# Changing an antibody Fv against a cupredoxin domain-containing protein

The target is a cupredoxin domain-containing protein from a Polyangiaceae bacterium.

Target sequence: MRSTALGYLLLLAGCSDASTTQPPLPAGAVELKITVDEQGYHPAEARAPAGKPVRLVFTRTTDEGCGQQLVVPNQQIRRDLPLKEPVAVDIAMPSSGKVTFTCGMDMYQGAVVVQ

Starting Fv, numbered sequentially along each chain: VH: QVQLQQSGAELVKPGASVKLSCKASGYTFTSPFMYWVKQRPGQGLEWIGEIDTDDGIANFNEKFKSKATLTVDKSSSTAYMQLSSLTSEDSAVYYCTRANGNIYWGQGTLVTVSA VL: DIQMTQSPASLSVSVGETVTITCRASENIRNELAWYQQKQGKSPQLLVYAAKNLGDGVPSRFSGSGSGTQYSLKINSLQSEDFGSYYCQHFYFTPMTFGGGTKLEIK

Predicted complex (target, then binder):
Amino acid sequence: MRSTALGYLLLLAGCSDASTTQPPLPAGAVELKITVDEQGYHPAEARAPAGKPVRLVFTRTTDEGCGQQLVVPNQQIRRDLPLKEPVAVDIAMPSSGKVTFTCGMDMYQGAVVVQ
Amino acid sequence: QVQLQQSGAELVKPGASVKLSCKASGYTFTSPFMYWVKQRPGQGLEWIGEIDTDDGIANFNEKFKSKATLTVDKSSSTAYMQLSSLTSEDSAVYYCTRANGNIYWGQGTLVTVSA
Amino acid sequence: DIQMTQSPASLSVSVGETVTITCRASENIRNELAWYQQKQGKSPQLLVYAAKNLGDGVPSRFSGSGSGTQYSLKINSLQSEDFGSYYCQHFYFTPMTFGGGTKLEIK
């Protein structure tokens, strides 16, 4: 007998139910919300525990200034920030120090500091 | 008032190395990045690379990857660029630049490579 | 690498005229573009960042515009102190390349 039922099950596997615009928040992660305007990042400095995953959620509120692109240089992250659309950016916290993030032209700076 | 003070002009022989400095002063060291730019007479401006002044990690234009080495001394707020195996094509003015609400440029260092 | 094509290479104009300098990027740079002025024997100085935002202390006769791959610097009512060279630079991906420059000469 041919396995025609397997082909039908694959068709019904619910590939259409993929609301995968953001991955699930990692276990133990801290979520930090940051707004971006022509004054820069708000807050510009946040704190998180050493060695924990952190989800930064950026919302760009203006099309003015440097806020179109978010960069985390030491983690090779570069993400576009569409106007008024929240964007999740997952970073890894070091054992000490901070993670710096900037806009594309390095006119705005922010940091997540190990607490 | 942010200032970038670069080291003095250099006259060097082909095959030698030279180390240029760029000292930041003014307000607290806030931007993580220092950039370096080359200007030969009549050749315009070339981006050499960048260094994160917090962790010392550098990124380069591929053209300069084997030519330039970037370092930073946080305690003196000074960035360095070493140019190796000098040829006449390395004769130029070299600038350091930094963003902090503006894009600031050092006064430039003239390097002349002459036999 | 992203190439920046700047035009014109040189321009001779009178005080009081309006000047437009253009830069074309080889791909979309998402407004990550700066304009600089460089006077003879001096370092470049920022005029415009992020395509349209004036740098601090820059006279309002300067303006930046454009999007995507096409960008312009406009100087209204040219002053005698505006002569020199002008450069664009993108900040989208490394290397952050410059346009070839425009030498502005005042007649």
């Amino acid at each position: 007998m041919r396995s025609t039922a397997l082909g039908y099950l694959l068709l019904l596997a619910g590939c259409s139910d993929a609301s995968t615009t953001q991955p699930p928040l990692p276990a133990g992660a801290v979520e930090l919300k940051i707004t971006v305007d022509e004054q820069g990042y708000h807050p510009a400095e946040a704190r998180a525990p050493a060695g924990k995953p952190v989800r930064l959620v950026f919302t760009r509120t203006t099309d003015e200034g440097c806020g179109q692109q978010l960069v985390v240089p030491n983690q090779q992250i570069r993400r576009d920030l569409p106007l008024k659309e929240p964007v999740a950016v997952d970073i890894a916290m070091p054992s000490s120090g901070k993670v710096t993030f900037t806009c594309g032209m390095d006119m705005y700076q922010g940091a997540v500091v190990v607490q | 008032q942010v200032q970038l003070q670069q080291s003095g002009a250099e006259l060097v022989k082909p095959g030698a190395s030279v180390k240029l400095s760029c000292k930041a002063s003014g307000y607290t060291f806030t931007s993580p990045f220092m950039y370096w730019v080359k200007q030969r007479p009549g050749q315009g401006l070339e981006w050499i690379g960048e260094i994160d002044t917090d962790d010392g990690i550098a990124n380069f234009n591929e053209k300069f990857k084997s030519k330039a080495t970037l370092t930073v001394d946080k305690s003196s707020s000074t960035a360095y660029m070493q140019l190796s195996s000098l040829t006449s094509e390395d004769s130029a003015v070299y600038y350091c630049t930094r963003a902090n609400g503006n894009i600031y440029w050092g006064q430039g260092t003239l390097v002349t490579v002459s036999a | 690498d992203i190439q920046m094509t700047q035009s014109p290479a040189s321009l001779s104009v009178s005080v009081g005229e309006t000047v437009t300098i253009t830069c074309r990027a080889s791909e979309n740079i998402r407004n990550e573009l700066a304009w600089y002025q460089q006077k003879q024997g001096k370092s470049p100085q920022l005029l415009v960042y992020a395509a349209k935002n004036l740098g601090d202390g820059v006279p309002s006769r300067f303006s930046g515009s454009g999007s995507g791959t096409q960008y312009s610097l406009k100087i209204n009512s040219l002053q005698s102190e505006d002569f020199g060279s002008y450069y664009c630079q993108h900040f989208y991906f490394t290397p952050m390349t410059f346009g070839g420059g425009t030498k502005l000469e005042i007649k």

All structures and binding outcomes here are computer predictions, not measurements.

## Step 1: VH D55V, VH G101P and VL Y92R

VH Asp55 has no steady partner, and VH Gly101 grazes target Met107. VL Tyr92 rests on target Gln69, its backbone hydrogen-bonding to Arg78.

The variant is predicted to preserve affinity, so the starting Fv remains the working design. VL Arg92 trades the packing for a salt bridge with target Asp80, while VH Val55 and Pro101 only brush the target. Gains and losses may cancel.

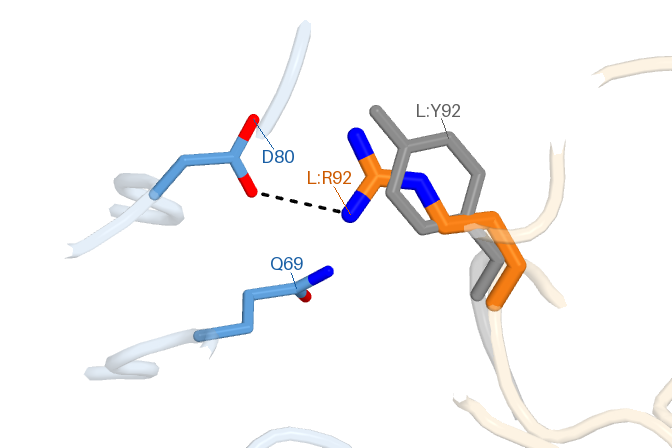
VL Y92R, with the old side chain gray, the new one orange, and target Gln69 and Asp80 blue. In every panel, a dashed line is a polar contact in that particular model; the text follows the consensus of the predictions, so the two can differ.

## Step 2: VH P32R, F33Y and N102K

In CDR-H1, VH Pro32 lies against target Gln109 and VH Phe33 against target Pro73. VH Asn102 skims target Met107.

Predicted binding is lower, and the changes are dropped. VH Tyr33 and Lys102 keep the old contacts, but VH Arg32 finds no stable partner. Losing the proline's packing may contribute, though its effect is not isolated.

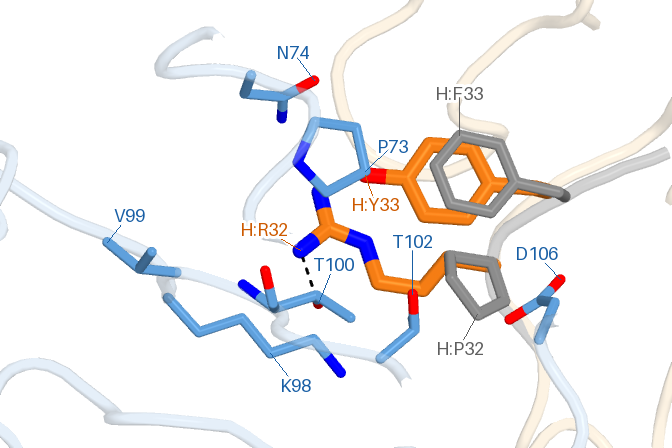
VH F33Y and P32R near target Pro73, Thr100, Thr102 and Asp106.

## Step 3: VH P32T, VH F33L and VL R30Y

The same CDR-H1 pair changes alongside VL Arg30, which forms a salt bridge with target Asp80.

The prediction reads as a probable loss in affinity, so the working design stands. VH Thr32 still meets target Gln109, but VH Leu33 leaves target Pro73, and VL Tyr30 cannot form the salt bridge. Either loss could matter.

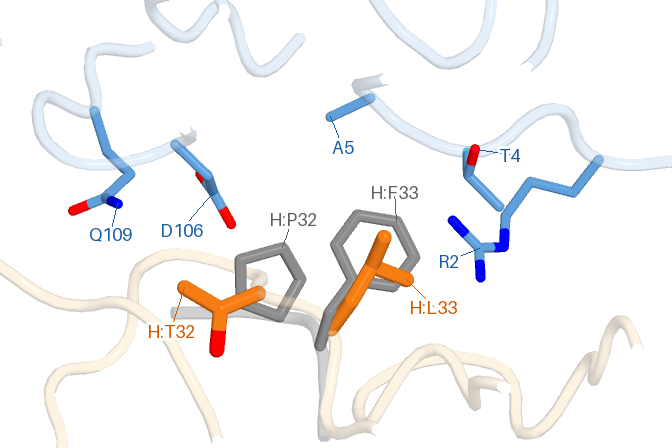
VH F33L and P32T near target Arg2, Asp106 and Gln109, with the old binder overlaid on the new pose.

## Step 4: VH G101K

VH Gly101, in CDR-H3, makes only glancing contact with target Met107.

The change is predicted to strengthen binding and joins the working design. VH Lys101 hydrogen-bonds to the backbone of target Gln39 and pairs backbone to backbone with target Met107. Lysine's reach and its backbone NH, both missing from the earlier proline, may help secure the loop.

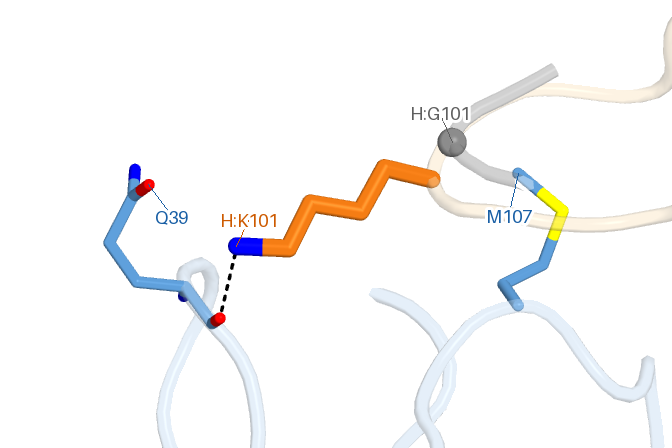
VH G101K with target Gln39 and Met107.

## Step 5: VH N100D

VH Asn100 lightly touches target Asp106, Met107 and Gln109.

The variant is computed to be affinity-lowering and is set aside. VH Asp100 has the same faint contacts, but places a negative charge near target Asp106, so repulsion is a plausible cause.

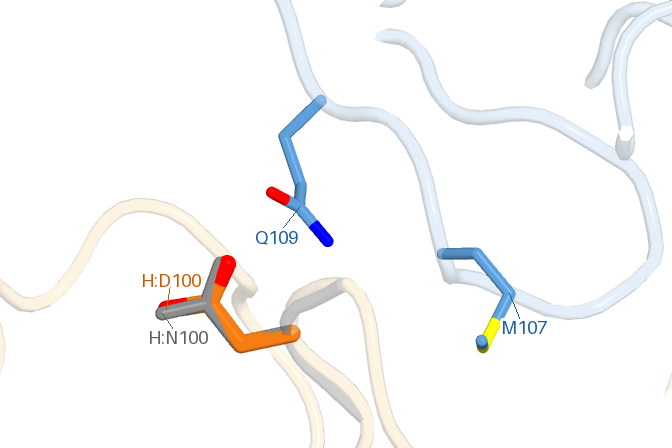
VH N100D near target Met107 and Gln109, with the old binder overlaid on the new pose.

## Step 6: VL R30N, N53Q and F91K

VL Arg30 bonds to target Gln68 and Asp80, VL Asn53 bonds to the backbone of target Gly65, and VL Phe91 leans on target Met105.

Modelled binding is higher, and all three changes carry forward. VL Asn30 hydrogen-bonds to target Asp80, and VL Gln53 retains target Gly65. VL Lys91 keeps the methionine packing and adds a backbone hydrogen bond to target Arg78.

The pose also shifts: VH Asp52 and Asp55 reach target Asn74, and VH Phe33 meets target Thr102, while VH Lys101 loses its new bonds. The gain may come from this reseating, and no single change can be credited.

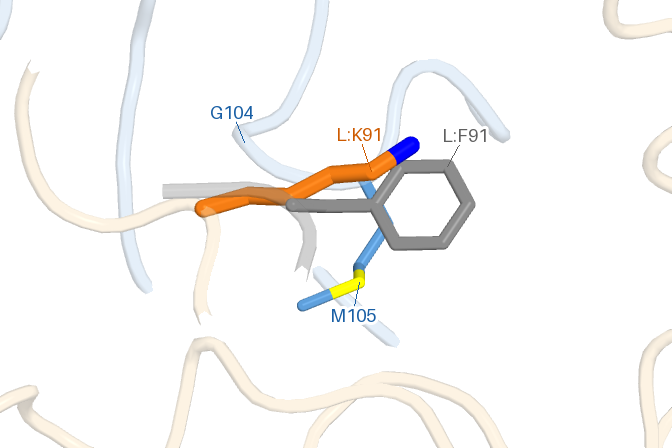
VL F91K with target Gly104 and Met105.

## Step 7: VH N102E

VH Asn102, in CDR-H3, just reaches target Met107.

The prediction suggests no real difference, and asparagine stays. VH Glu102 is equally peripheral, which probably explains why its charge matters little.

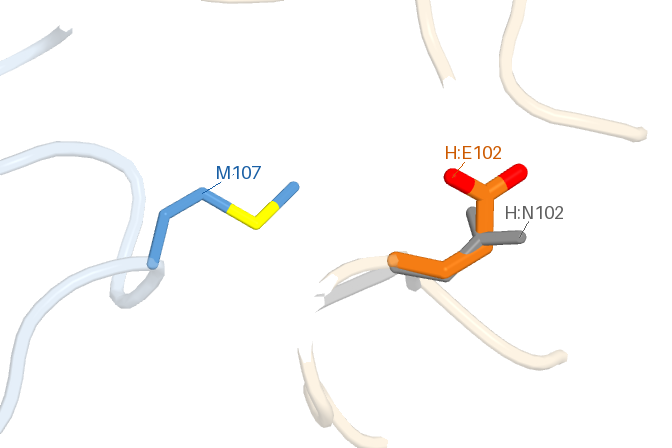
VH N102E beside target Met107.

## Step 8: VH Y35D

VH Tyr35, in CDR-H1, lies against target Asp106 and hydrogen-bonds to it.

The change is predicted to weaken binding greatly and is discarded. VH Asp35 makes no lasting contact, and CDR-H2 loses contacts with target Asn74 and Gln76. Aspartate is probably too short, and it replaces a hydrogen-bond donor with a negative charge facing an acid.

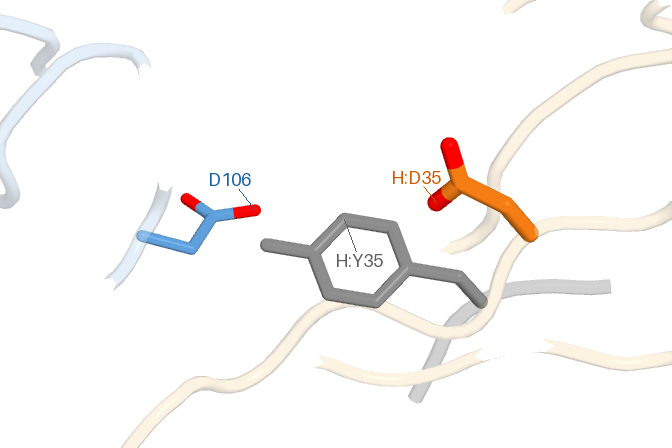
VH Y35D with target Asp106.

## Step 9: VL E32W

VL Glu32, in CDR-L1, hydrogen-bonds to target Gln68 and nestles against Gln68, Gln69 and Gly104.

The variant is modelled as strongly affinity-lowering and is not kept. VL Trp32 adds packing with target Met105 but loses the hydrogen bond. The pose shifts, breaking VH contacts with target Thr102 and Asn74. The bulky ring may lever the Fv out of position.

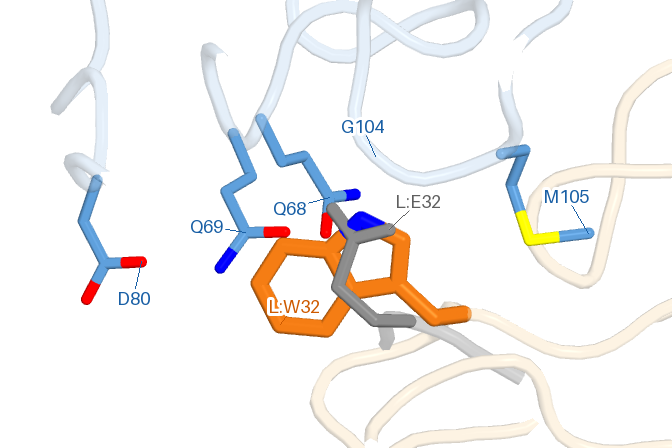
VL E32W among target Gln68, Gln69, Asp80, Gly104 and Met105.

## Step 10: VL F93W

VL Phe93, in CDR-L3, brushes target Arg78.

Predicted binding is steady, so phenylalanine remains. VL Trp93 packs against that arginine, as aromatic rings often do, but the extra contact brings no evident benefit.

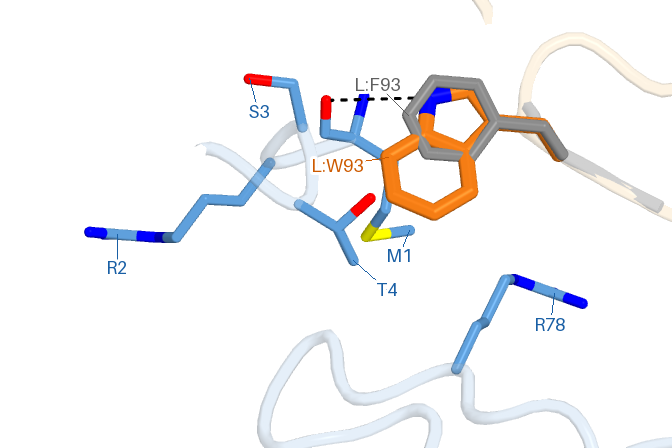
VL F93W with target Arg78 and Met1 to Thr4.

## Step 11: VL Y92F

VL Tyr92 now packs against target Gln69 and Asp80, hydrogen-bonding to the first through its backbone and the second through its side chain.

The prediction points to a large loss in affinity, and tyrosine stays. VL Phe92 has only a backbone bond to target Arg78, and CDR-H2 contacts also loosen. Since only the hydroxyl is removed, its bond to target Asp80 probably anchors this pose.

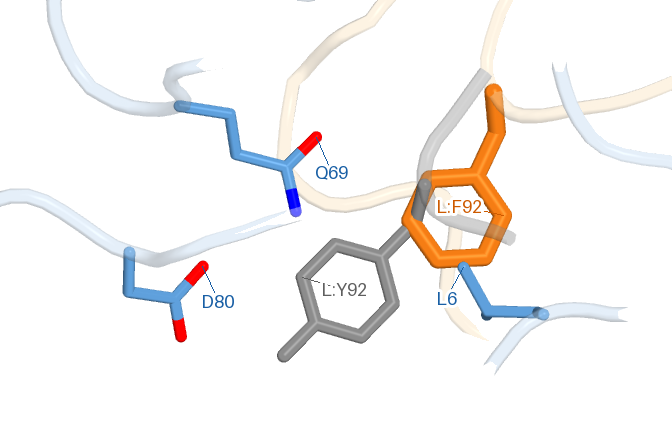
VL Y92F with target Leu6, Gln69 and Asp80.

## Step 12: VL E32V

VL Glu32 sits against target Gln68, Gln69 and Gly104, with a hydrogen bond to Gln68.

The change is expected to strengthen binding and enters the working design. VL Val32 gives up that bond but extends its packing to target Met105, and VL Asn30 gains a backbone bond to target Gln68. Tryptophan also reaches the methionine, so valine's advantage is probably nonpolar contact without disruptive bulk.

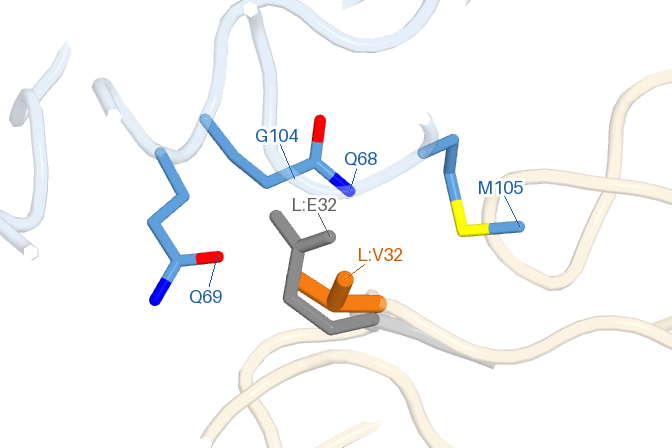
VL E32V among target Gln68, Gln69, Gly104 and Met105.

## Step 13: VL K91L

VL Lys91 lies against target Met105, its backbone bonded to target Arg78.

The variant is predicted to be sharply affinity-lowering, so lysine remains. VL Leu91 keeps the packing but loses the bond, and CDR-H1 slips off target Thr100 and Thr102. Hydrophobic contact alone seems insufficient; lysine's unbranched shape or charge may help maintain the pose.

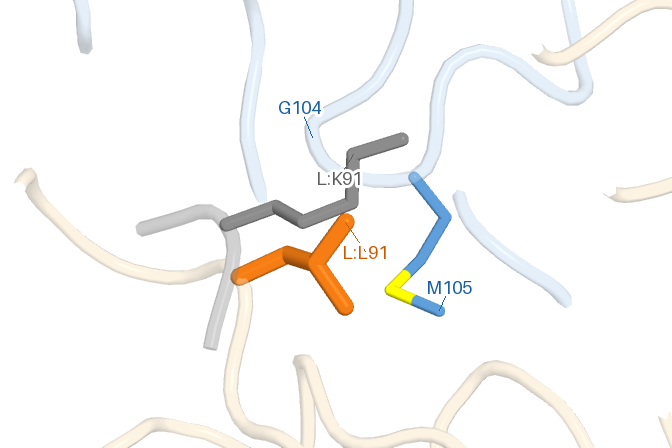
VL K91L with target Gly104 and Met105.

## Step 14: VL Q53N

VL Gln53, which rests on target Gly65, returns to the starting residue.

Computed binding is about level, and the working design keeps glutamine. VL Asn53 retains the packing and adds a hydrogen bond to that glycine's backbone. Either amide seems to suit this CDR-L2 site.

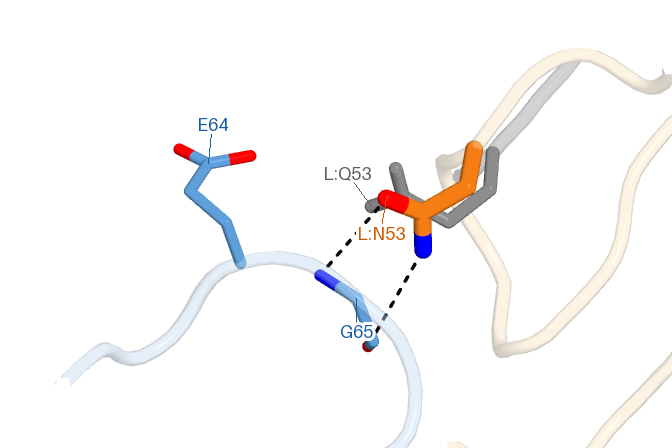
VL Q53N beside target Glu64 and Gly65.

## Step 15: VL Y92E

VL Tyr92 packs against and hydrogen-bonds to target Gln69 and Asp80, with a further backbone bond to target Arg78.

The modelled result is a probable steep loss in affinity, and the change is dropped. VL Glu92 forms a salt bridge with target Arg78 but abandons the other two partners. That bridge apparently cannot replace tyrosine's contacts, and target Asp80 may repel the new acid.

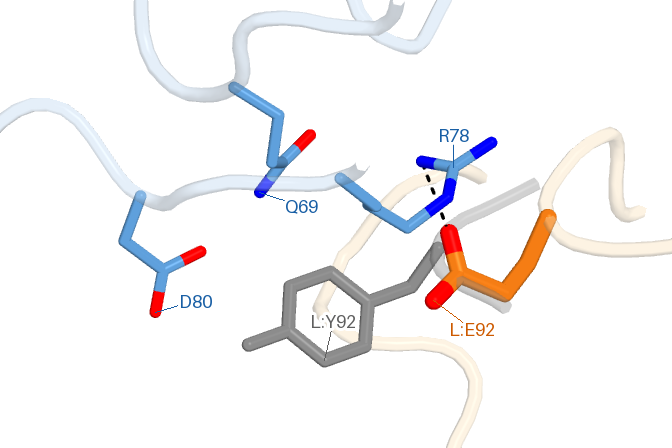
VL Y92E with target Gln69, Arg78 and Asp80.

## Step 16: VL Y92Q

A neutral amide replaces VL Tyr92, the partner of target Gln69, Arg78 and Asp80.

The change is predicted to weaken binding greatly, and tyrosine is retained. VL Gln92 keeps only the backbone bond to target Arg78. Repulsion therefore cannot explain every loss here: this pose seems to need both ring and hydroxyl. Arginine's apparent tolerance in step 1 involves an earlier pose, accompanying changes and its own bridge to target Asp80.

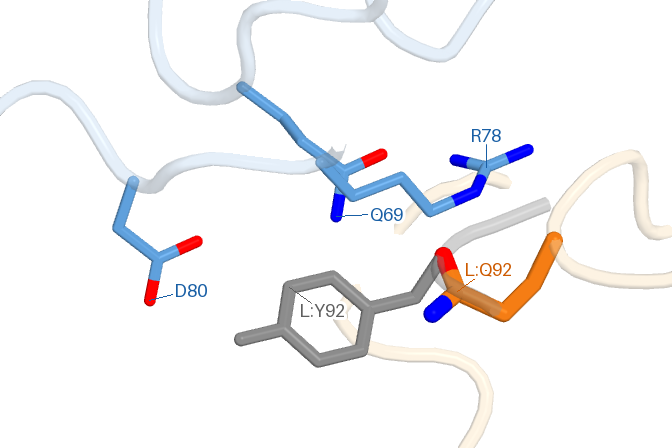
VL Y92Q with target Gln69, Arg78 and Asp80.

## Step 17: VH A99L, VH N102L and VL V32I

VH Ala99 abuts target Asp106, and VH Asn102 grazes target Met107. VL Val32 fits against target Gln68, Gln69, Gly104 and Met105.

The variant is computed to be strongly affinity-lowering and is discarded. VH Leu99 adds contact with target Met107, VH Leu102 has no steady partner, and VL Ile32 matches valine's contacts. CDR-H1 loses contacts with target Thr100, Thr102 and Gln109. Added bulk may displace VH, but the individual effects cannot be separated.

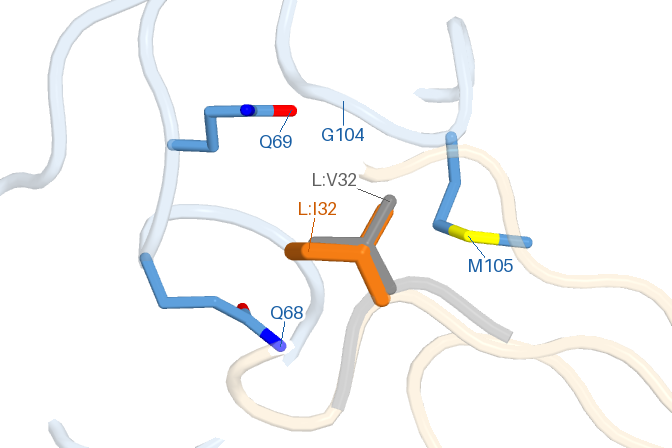
VL V32I among target Gln68, Gln69, Gly104 and Met105.

## Step 18: VH N59H

VH Asn59, in CDR-H2, hydrogen-bonds to target Asn74 and Gln76.

Predicted binding holds steady, and asparagine stays. VH His59 only skims these residues, while VL Gln53 gains a bond to target Glu64. The lost bonds may be dispensable or offset by that gain.

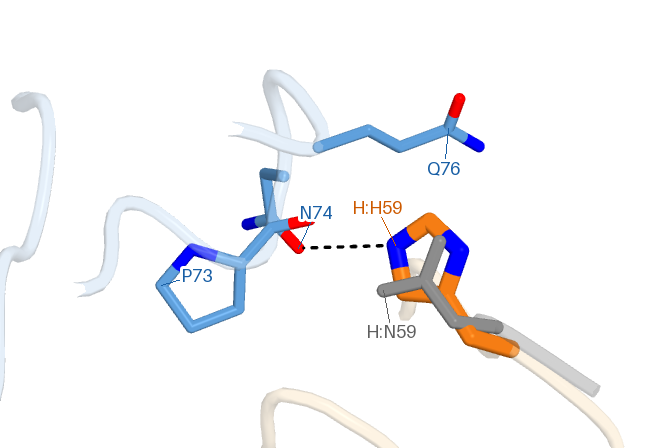
VH N59H near target Pro73, Asn74 and Gln76.

## The final design

The best design is the working design from step 12, carrying VH G101K and VL R30N, E32V, N53Q and F91K. Its predicted binding is far better than that of the starting Fv, and its interface is modelled with confidence.

Final sequence: VH: QVQLQQSGAELVKPGASVKLSCKASGYTFTSPFMYWVKQRPGQGLEWIGEIDTDDGIANFNEKFKSKATLTVDKSSSTAYMQLSSLTSEDSAVYYCTRANKNIYWGQGTLVTVSA VL: DIQMTQSPASLSVSVGETVTITCRASENINNVLAWYQQKQGKSPQLLVYAAKQLGDGVPSRFSGSGSGTQYSLKINSLQSEDFGSYYCQHKYFTPMTFGGGTKLEIK

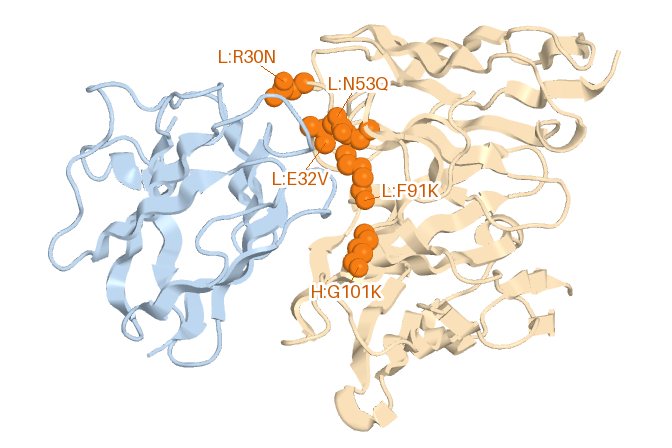
The final complex, with the target pale blue, the binder pale orange and the changed side chains as orange spheres.

## What this target wants from a binder

On VL, the predictions favor Tyr92, with its ring and hydroxyl engaging target Gln69 and Asp80. Around target Met105, they favor a compact nonpolar valine at VL 32 and lysine over leucine at VL 91.

On VH, they favor Tyr35 as a hydrogen-bond donor to target Asp106. VH Lys101 is favored when introduced, although its new bonds do not survive the pose shift. VH Pro32, Phe33 and Ala99 supply packing that seems worth preserving, on the evidence of combined changes only. Polar CDR-H2 residues meet target Asn74, Gln76 and Lys98.

The predictions disfavor acids at VH 35 and 100, near target Asp106, and at VL 92, near target Asp80. They also disfavor a bulky ring at VL 32. VH 59 and 102 and VL 53 and 93 tolerate the single changes tried. Overall, they favor local fits that leave both VH and VL seated on the target.